# Side-chain preferences at an antibody interface with MnmG

The target was the tRNA uridine 5-carboxymethylaminomethyl modification enzyme MnmG from an uncultured Muribaculum sp., possibly a single domain of it: MEIKVKYAGYIEKEMKEAAKLISMEKLRLDDLDYDQIPNLSLESRQKLKLVNPLSLGQASRISGVNPADIAVLAVYLKQKRS

The starting binder was an antibody Fv: VH: EVQLQQSGPELVKPGASVKMSCKASGYASTLYFIHWVKQKPGQGLEWIGYILIKDGNTKYNEKFKGKATLTSDKSSSTAYMELSSLTSEDSAVYYCARDGHNVYWGQGTLVTVSA VL: DIVMTQSPATLSVTPGDRVSLSCRASQSVLFLLHWYRQKSHESPRLLIKYATTLHSGIPSRFSGSGSGSDFTLSINSVEPEDVGVYYCQNVMVLPYTFGSGTKLEIK

Predicted starting complex, target first:
């Protein structure tokens, strides 16, 4: 009980932060120069440039674009627009 | 294969400046960010900043602003770091590293500041 | 700045032991965290990328877990070649700070 409650509360906090990131999946991808975003894989950068997705959600569905790169992109967008 | 080749060791006097290099090879090398990291003897790692070789765009750890200056030469795919107003606290190994999913490190440049 | 706190500072083990190294971030870095091993007189080597993804060429005895602010690097059966200092690094927000390191020694 105590371990499960402690673990559940900890997971819930991380899920709230992940859900905030997921809500950014609907963010528009306008006027981005993917070459200026650090920590992206070269493959993801090239595919993002080629496909030119309209939203973070569309970017997340591109084959070969890694979930880590979507997180990097989301953080970059939040920082750039804040 | 990706390689980061750093310039050789430097023995310099207090108050002087030193400029070291990090040559990136391999496919699309100018499209990667090169990060610089300091390690004093027997101590941990400190992030200094990064530069995009393609256009020289930089970001610095505030701790190193005024101490470190990052530049690049696109034609030779080389990143540079200059350290100014050297003191004994600047004696360290300085690494360059390429970011992305496959982080590669150079072999390090030893800087020794000695009277 | 995000402070990365690693524990223990030194870990002395016997070959074959299962070990866990802790890295705690002062604020959430989601899963944007890398682990490195640095052997004496060598450059750091990437082991685990983005908290849990084993880097190509790294033995499967290494694994990473955690997210947010608490992260663990595990070695399920330590070998003598694993001696070195292990670092975690925040790769979410500037500055991309490293942890203080955990030195792994063999008894």

The site centred on a target loop, I37 to S41, and the helices around it. The heavy chain (HC) lay along target D35 to R45, while the light chain (LC) reached target N39 and a helical face formed by A68, A71 and V75. Residues are numbered sequentially along each chain, without an antibody numbering scheme. All structures and binding effects described here were computed, and none was measured. Each variant was built on the running best and compared with it.

## CDR-L3 and the target loop

The first variant, HC L31P + LC H55Q + LC Y96F, was predicted to be deleterious. HC 31 lost its backbone hydrogen bond to target R45, and LC 96 exchanged a hydrogen bond to target N39 for packing against P38. LC 55 had no persistent contact in either form. The bonds from HC H101 to target D69 and LC S28 to target E17 also disappeared. These polar losses may explain the result, but no single edit could be blamed.

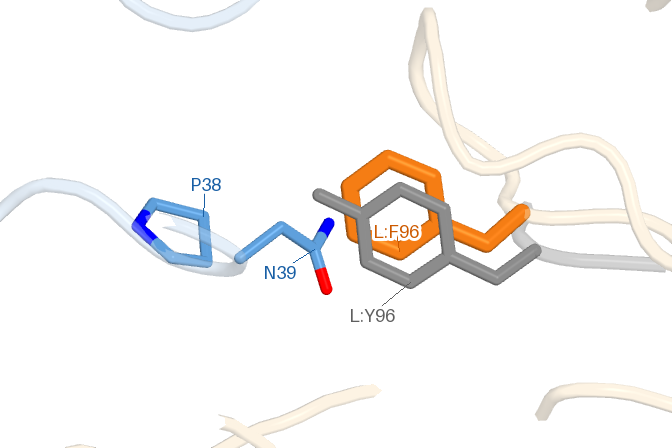
LC Y96F beside target P38 and N39, with the old side chain in gray, the new one in orange and target residues in blue. Here and below, any dashes link polar atoms that lie close in one sampled model; the discussion ignores those that don't recur across predictions.

LC H55Q + LC Y96F, without the proline, also ranked lower than the starting design. Removing the tyrosine hydroxyl again broke the bond to target N39 and left the ring against P38. The LC V91 backbone gained a bond to target N39, but HC H101 lost its bond to D69, apparently an unfavourable exchange.

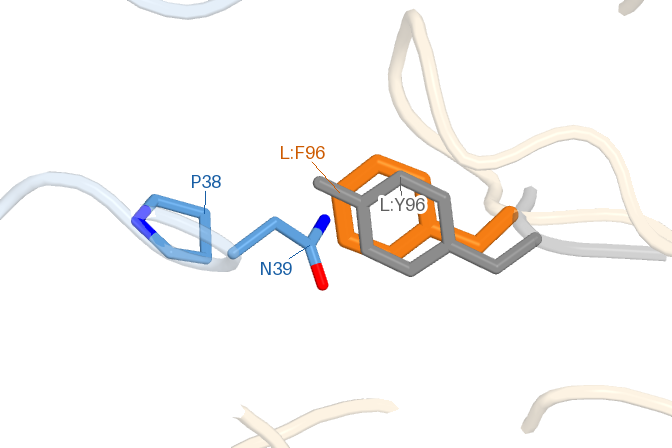
LC Y96F with target P38 and N39.

## Aromatic side chains across the interface

With LC F31W, predicted binding was much weaker. The phenylalanine had rested on target A68 and A71, whereas the tryptophan variant could not be placed reliably on the target. Alanines leave a shallow surface that a flat ring can cover, and the larger indole may not have fitted between that helix and the antibody.

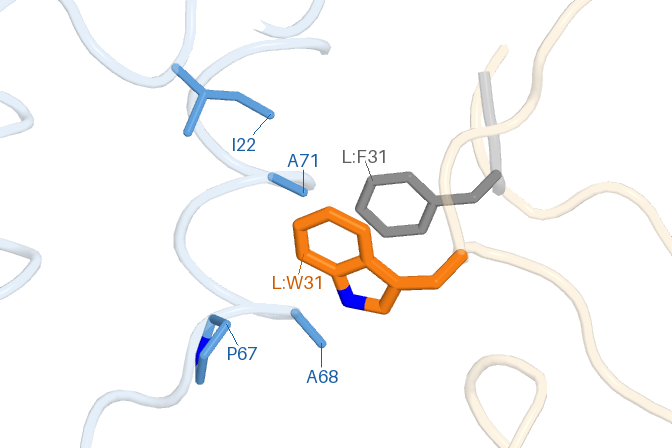
LC F31W with target I22, P67, A68 and A71.

The same enlargement in the other chain, HC F33W, had a strongly negative predicted effect. HC F33 had lain across target Q36, I37 and P38, at the entrance to the loop. With tryptophan the binding geometry became uncertain, suggesting a close fit around the original ring.

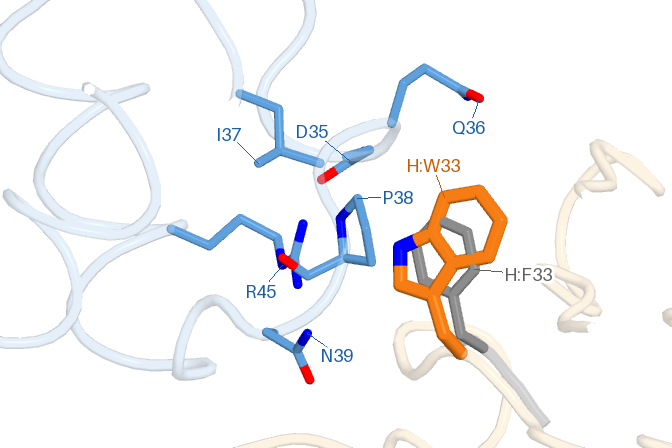
HC F33W with target D35 to N39 and R45.

HC N102D + LC Y50F + LC Y96F was predicted to be beneficial and became the running best. LC 50 gave up its hydrogen bond to the target N39 backbone but stayed against A68. LC F96 again packed on target P38, and the LC V91 backbone bonded to N39. LC S28 lost its bond to target E17, and HC 102 made no lasting contact before or after.

Unlike the earlier variants containing LC F96, this one kept the bond from HC H101 to target D69. That difference may have mattered, although the contributions of the edits could not be separated. It did show that the model could do without both tyrosine hydroxyls.

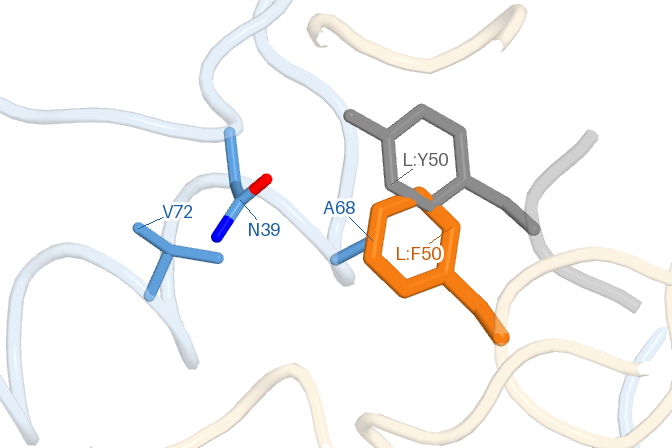
LC Y50F with target N39, A68 and V72.

## CDR-H3 and the light-chain face

HC G100I was expected to hurt binding. The glycine had only grazed target N39 and L40, and the isoleucine made similarly marginal contact with L40 and L42. HC L31 and Y32 lost their packing on target L42, and HC H101 left N66, although HC L31 gained contact with D35 and R45 and HC L52 with Q36. In this setting the added bulk seemed to displace its neighbours without finding a good seat itself.

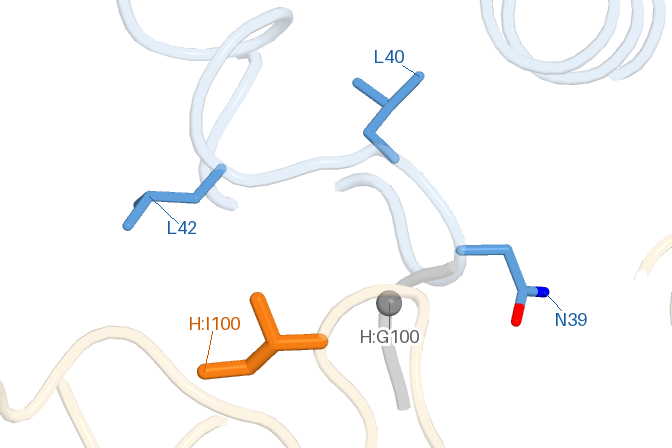
HC G100I with target N39, L40 and L42.

LC L30G + LC F31L + LC F50D ranked far lower, and no dependable model of the complex emerged. The original residues had covered target L21 (LC L30), A68 and A71 (LC F31), and A68 again (LC F50). Together the edits stripped away much of this nonpolar cover and put a carboxylate where a ring had met alanine, either of which could have been costly.

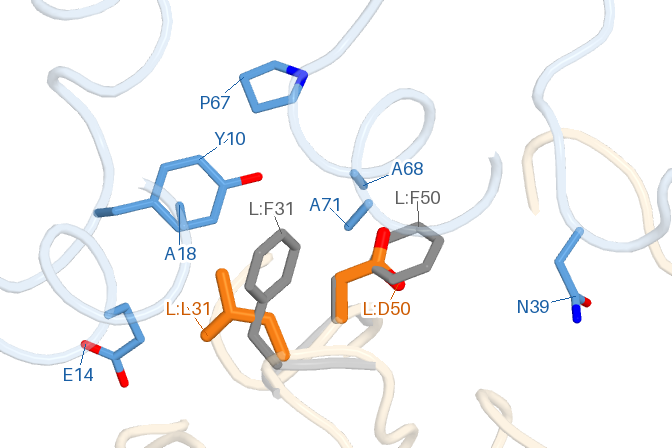
LC F31L and LC F50D, laid onto the earlier design's pose, with target residues including P67, A68 and A71.

For HC D99N + LC V91A, the predicted effect was negative. The aspartate had bonded to the target N39 backbone, and the asparagine still bonded to that residue. LC 91 kept its own bond to target N39, as a backbone interaction can when the side chain changes. The losses lay further away, where HC Y27, L31 and Y32 all came off target L42. New packing of HC L52 on target Q36 apparently did not compensate.

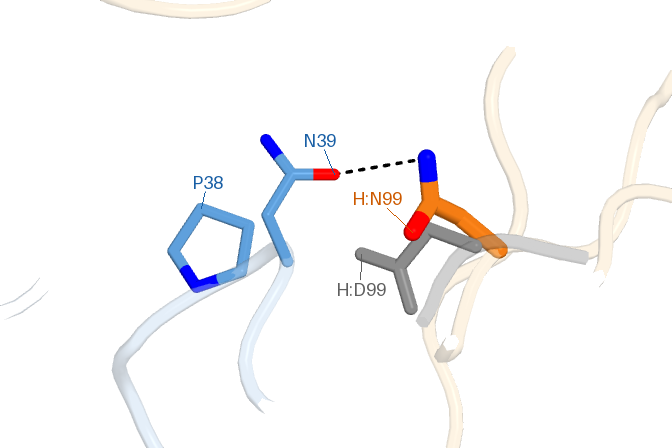
HC D99N with target P38 and N39.

Predicted binding fell sharply with LC L32E. The leucine had packed against target A71 and V72, and the glutamate variant had no well-defined position on the target. Burying a carboxylate there would probably cost its hydration, with no partner offered by either nonpolar side chain.

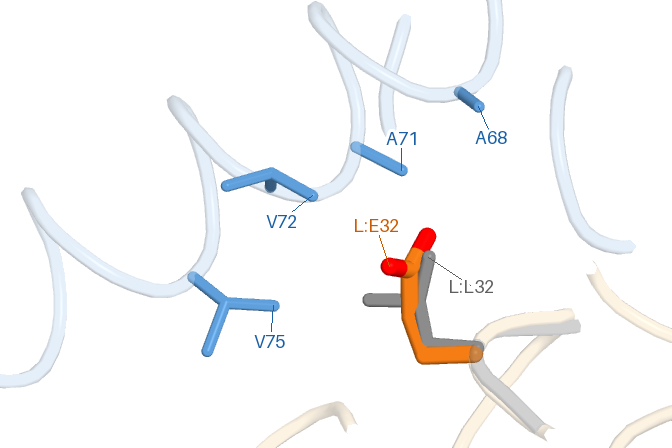
LC L32E, laid onto the earlier design's pose, with target A68, A71, V72 and V75.

HC F33Y + LC L30Y + LC F50M was predicted to be highly deleterious, and left the arrangement of the complex in doubt. It altered the packing on target Q36 to P38, on L21 and on A68, respectively. An added hydroxyl at HC 33 might have crowded the loop, but the bulkier LC 30 or the loss of the LC 50 ring could equally have been responsible.

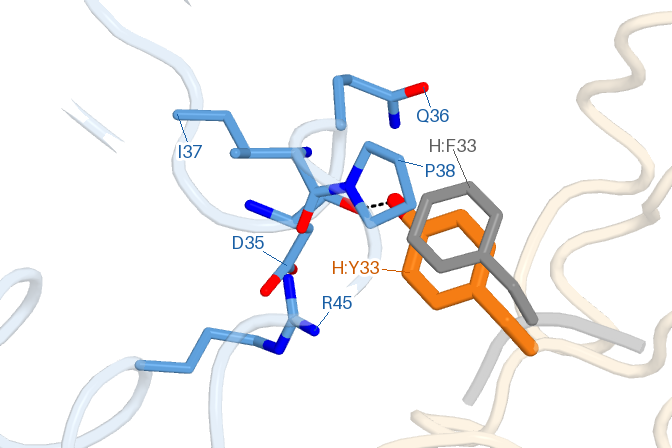
HC F33Y with target D35, Q36, I37, P38 and R45.

## The heavy chain along target D35 to R45

HC D99M + LC T52S ranked higher and was carried forward. The methionine gave up the aspartate's bond to the target N39 backbone and only brushed that residue, while LC 52 lost a faint contact with target E14. Around them, HC L31 regained its backbone bond to target R45, and HC H101 shifted its packing from N66 to L40.

Any benefit therefore seemed indirect, perhaps through a better seating of the heavy chain. Charge removal alone was not an established explanation, since the variant containing HC D99N had ranked lower, and neither substitution was tested by itself.

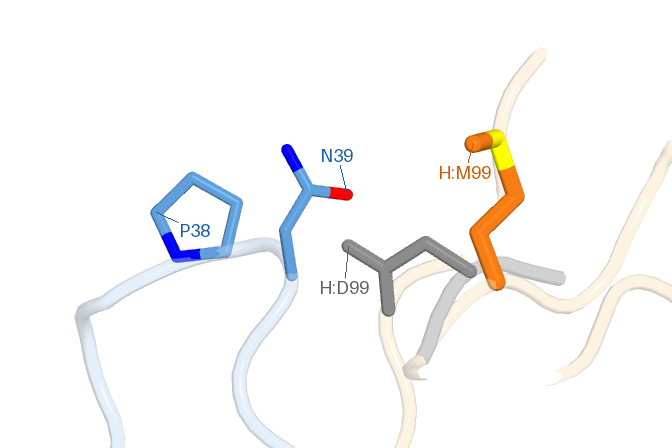
HC D99M with target P38 and N39.

HC L31P, now on its own, weakened predicted binding. The leucine had packed on target L42 and bonded through its backbone to R45. Proline touched target D35 and R45 but kept neither original interaction, and HC Y32 also left L42. Proline's short ring and constrained backbone probably could not provide both the reach and the bonding geometry.

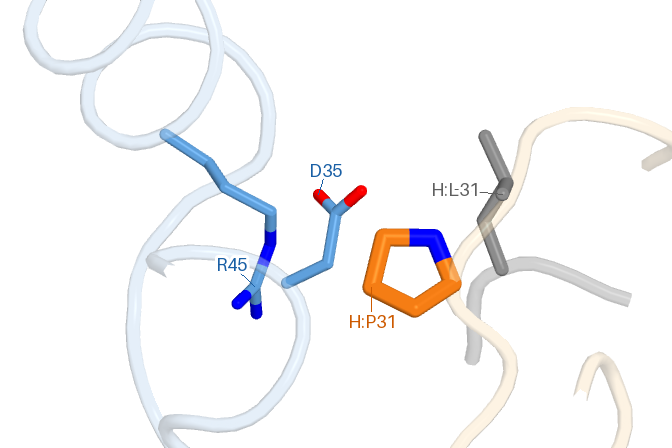
HC L31P with target D35 and R45, the old binder laid onto the new pose.

The predicted effect of HC F33K + HC G100L was severely negative, with no trustworthy placement of the antibody. Lysine replaced the ring covering target Q36 to P38 with a flexible, charged chain, while leucine added bulk where glycine had just reached N39 and L40. The result was consistent with the earlier sensitivity of HC 33, though it did not isolate that position.

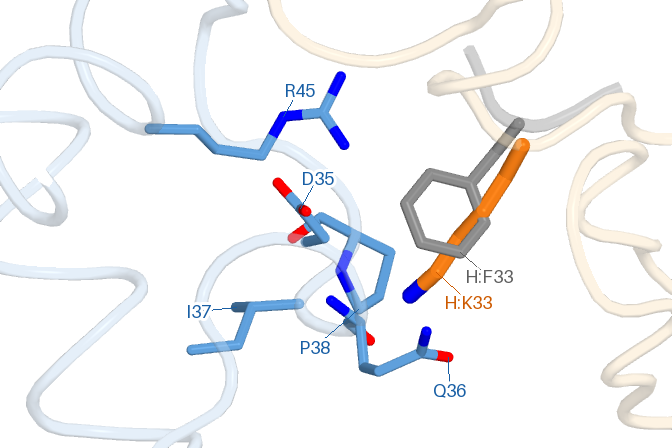
HC F33K, laid onto the earlier design's pose, with target D35, Q36, I37, P38 and R45.

HC G100I was then tested in the background containing HC M99 and LC S52, where predicted binding was stronger, and it joined the running best. This time the isoleucine packed against target N39. HC H101 gained a bond to the target N39 backbone, HC F33 extended its packing to R45, and LC L32 reached A68.

The same edit had thus been unfavourable in one background and favourable in another. Replacing the adjacent HC D99, and releasing its bond to the target loop, may have let CDR-H3 settle so that the isoleucine fitted, although LC T52S also distinguished the backgrounds.

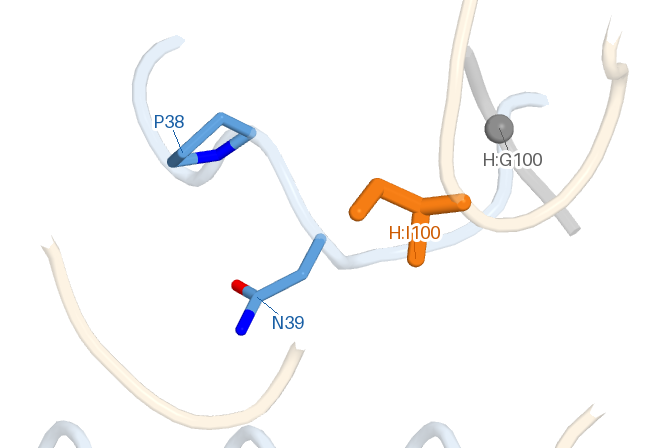
HC G100I with target P38 and N39, the old binder laid onto the new pose.

## Contacts spanning the loop and the A68 helix

HC F33L + LC F31M + LC F50L was expected to hurt badly, and the modelled complex lost definition. The rings had covered target Q36 to P38 and R45 (HC F33), P67, A68 and A71 (LC F31), and A68 (LC F50). All the replacements were nonpolar, so hydrophobicity alone appeared insufficient, and the flat shape of at least one ring probably mattered.

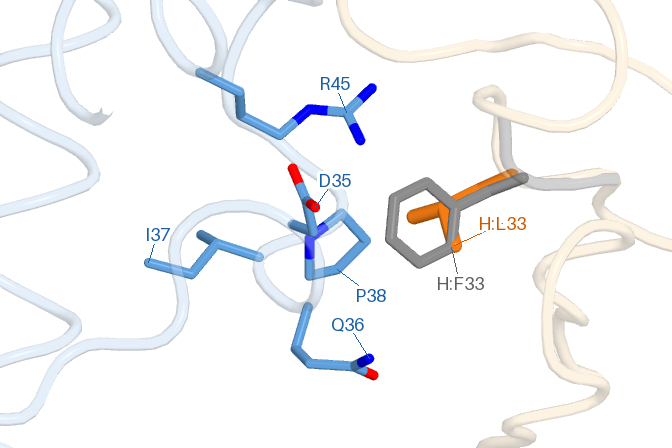
HC F33L, laid onto the earlier design's pose, with target D35, Q36, I37, P38 and R45.

HC K54Y + HC H101I + LC V91Y ranked much lower. The edits removed the salt bridge from HC K54 to target D35 and the hydrogen bonds from HC H101 to target N39, S41 and D69. The antibody adopted a different pose, with HC Y54 on target R61, HC I101 on M24, A71 and A74, and LC Y91 on A68 instead of bonded to N39. The lost polar interactions had plausibly helped to fix its orientation.

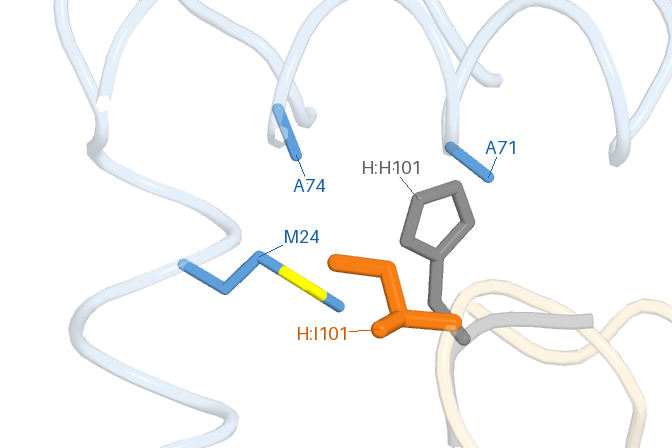
HC H101I with target M24, A71 and A74, the old binder laid onto the new pose.

LC L32Q greatly weakened predicted binding and left no reliable binding mode. The leucine had by then been packing on target A68, A71 and V72. Because neutral glutamine fared poorly, as glutamate had, the problem probably went beyond charge to the replacement of a branched hydrocarbon by a polar group.

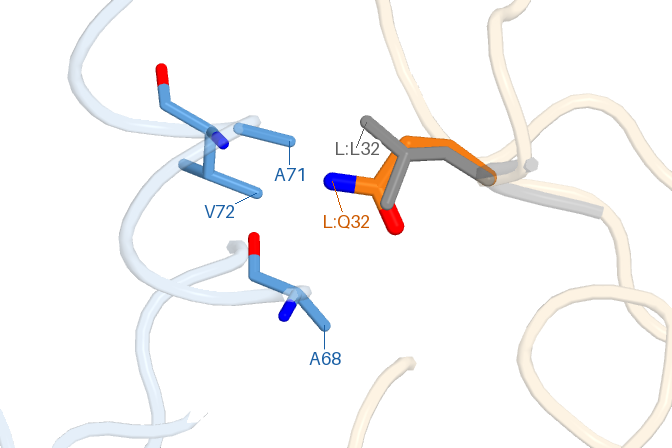
LC L32Q, laid onto the earlier design's pose, with target A68, A71 and V72.

## The interface as a whole

The best design carried HC D99M + HC G100I + HC N102D + LC Y50F + LC T52S + LC Y96F. It ranked far higher than the starting design, and its interface was predicted with confidence.

Its sequence was: VH: EVQLQQSGPELVKPGASVKMSCKASGYASTLYFIHWVKQKPGQGLEWIGYILIKDGNTKYNEKFKGKATLTSDKSSSTAYMELSSLTSEDSAVYYCARMIHDVYWGQGTLVTVSA VL: DIVMTQSPATLSVTPGDRVSLSCRASQSVLFLLHWYRQKSHESPRLLIKFASTLHSGIPSRFSGSGSGSDFTLSINSVEPEDVGVYYCQNVMVLPFTFGSGTKLEIK

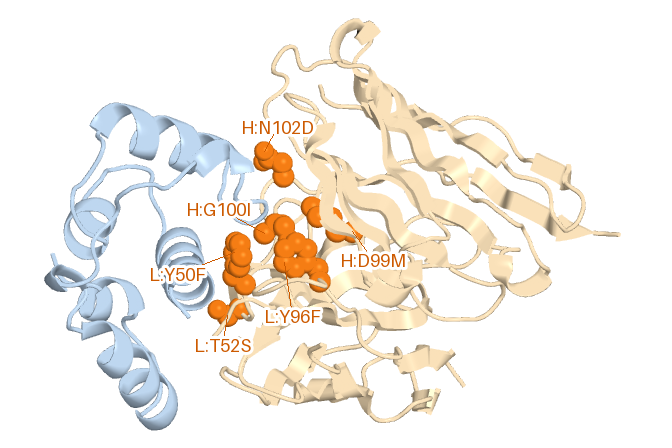
The whole final complex, with the target in pale blue, the binder in pale orange and side chains that differ from the start as orange spheres.

On the target's helical face, the predictions favoured nonpolar cover: phenylalanine at LC 31 over P67, A68 and A71, and leucine at LC 32 over A68, A71 and V72, supported by LC F50 on A68. Along the target loop they favoured phenylalanine at HC 33 over Q36 to P38 and leucine at HC 31, which reached L42 and bonded through its backbone to R45. LC F96 packed on target P38 and N39, and isoleucine at HC 100 was favoured against N39 only once HC M99 and LC S52 were present.

Polar contacts appeared to set the orientation. HC H101 bonded to target N39, S41 and D69, HC K54 paired with D35, HC D55 and N57 bonded to Q36, and the backbones of LC V91 and M92 held N39. The predictions argued against tryptophan at HC 33 or LC 31, glutamate or glutamine at LC 32, and proline at HC 31. They also disfavoured combinations that replaced several packing rings at once or traded the polar anchors for hydrophobic bulk.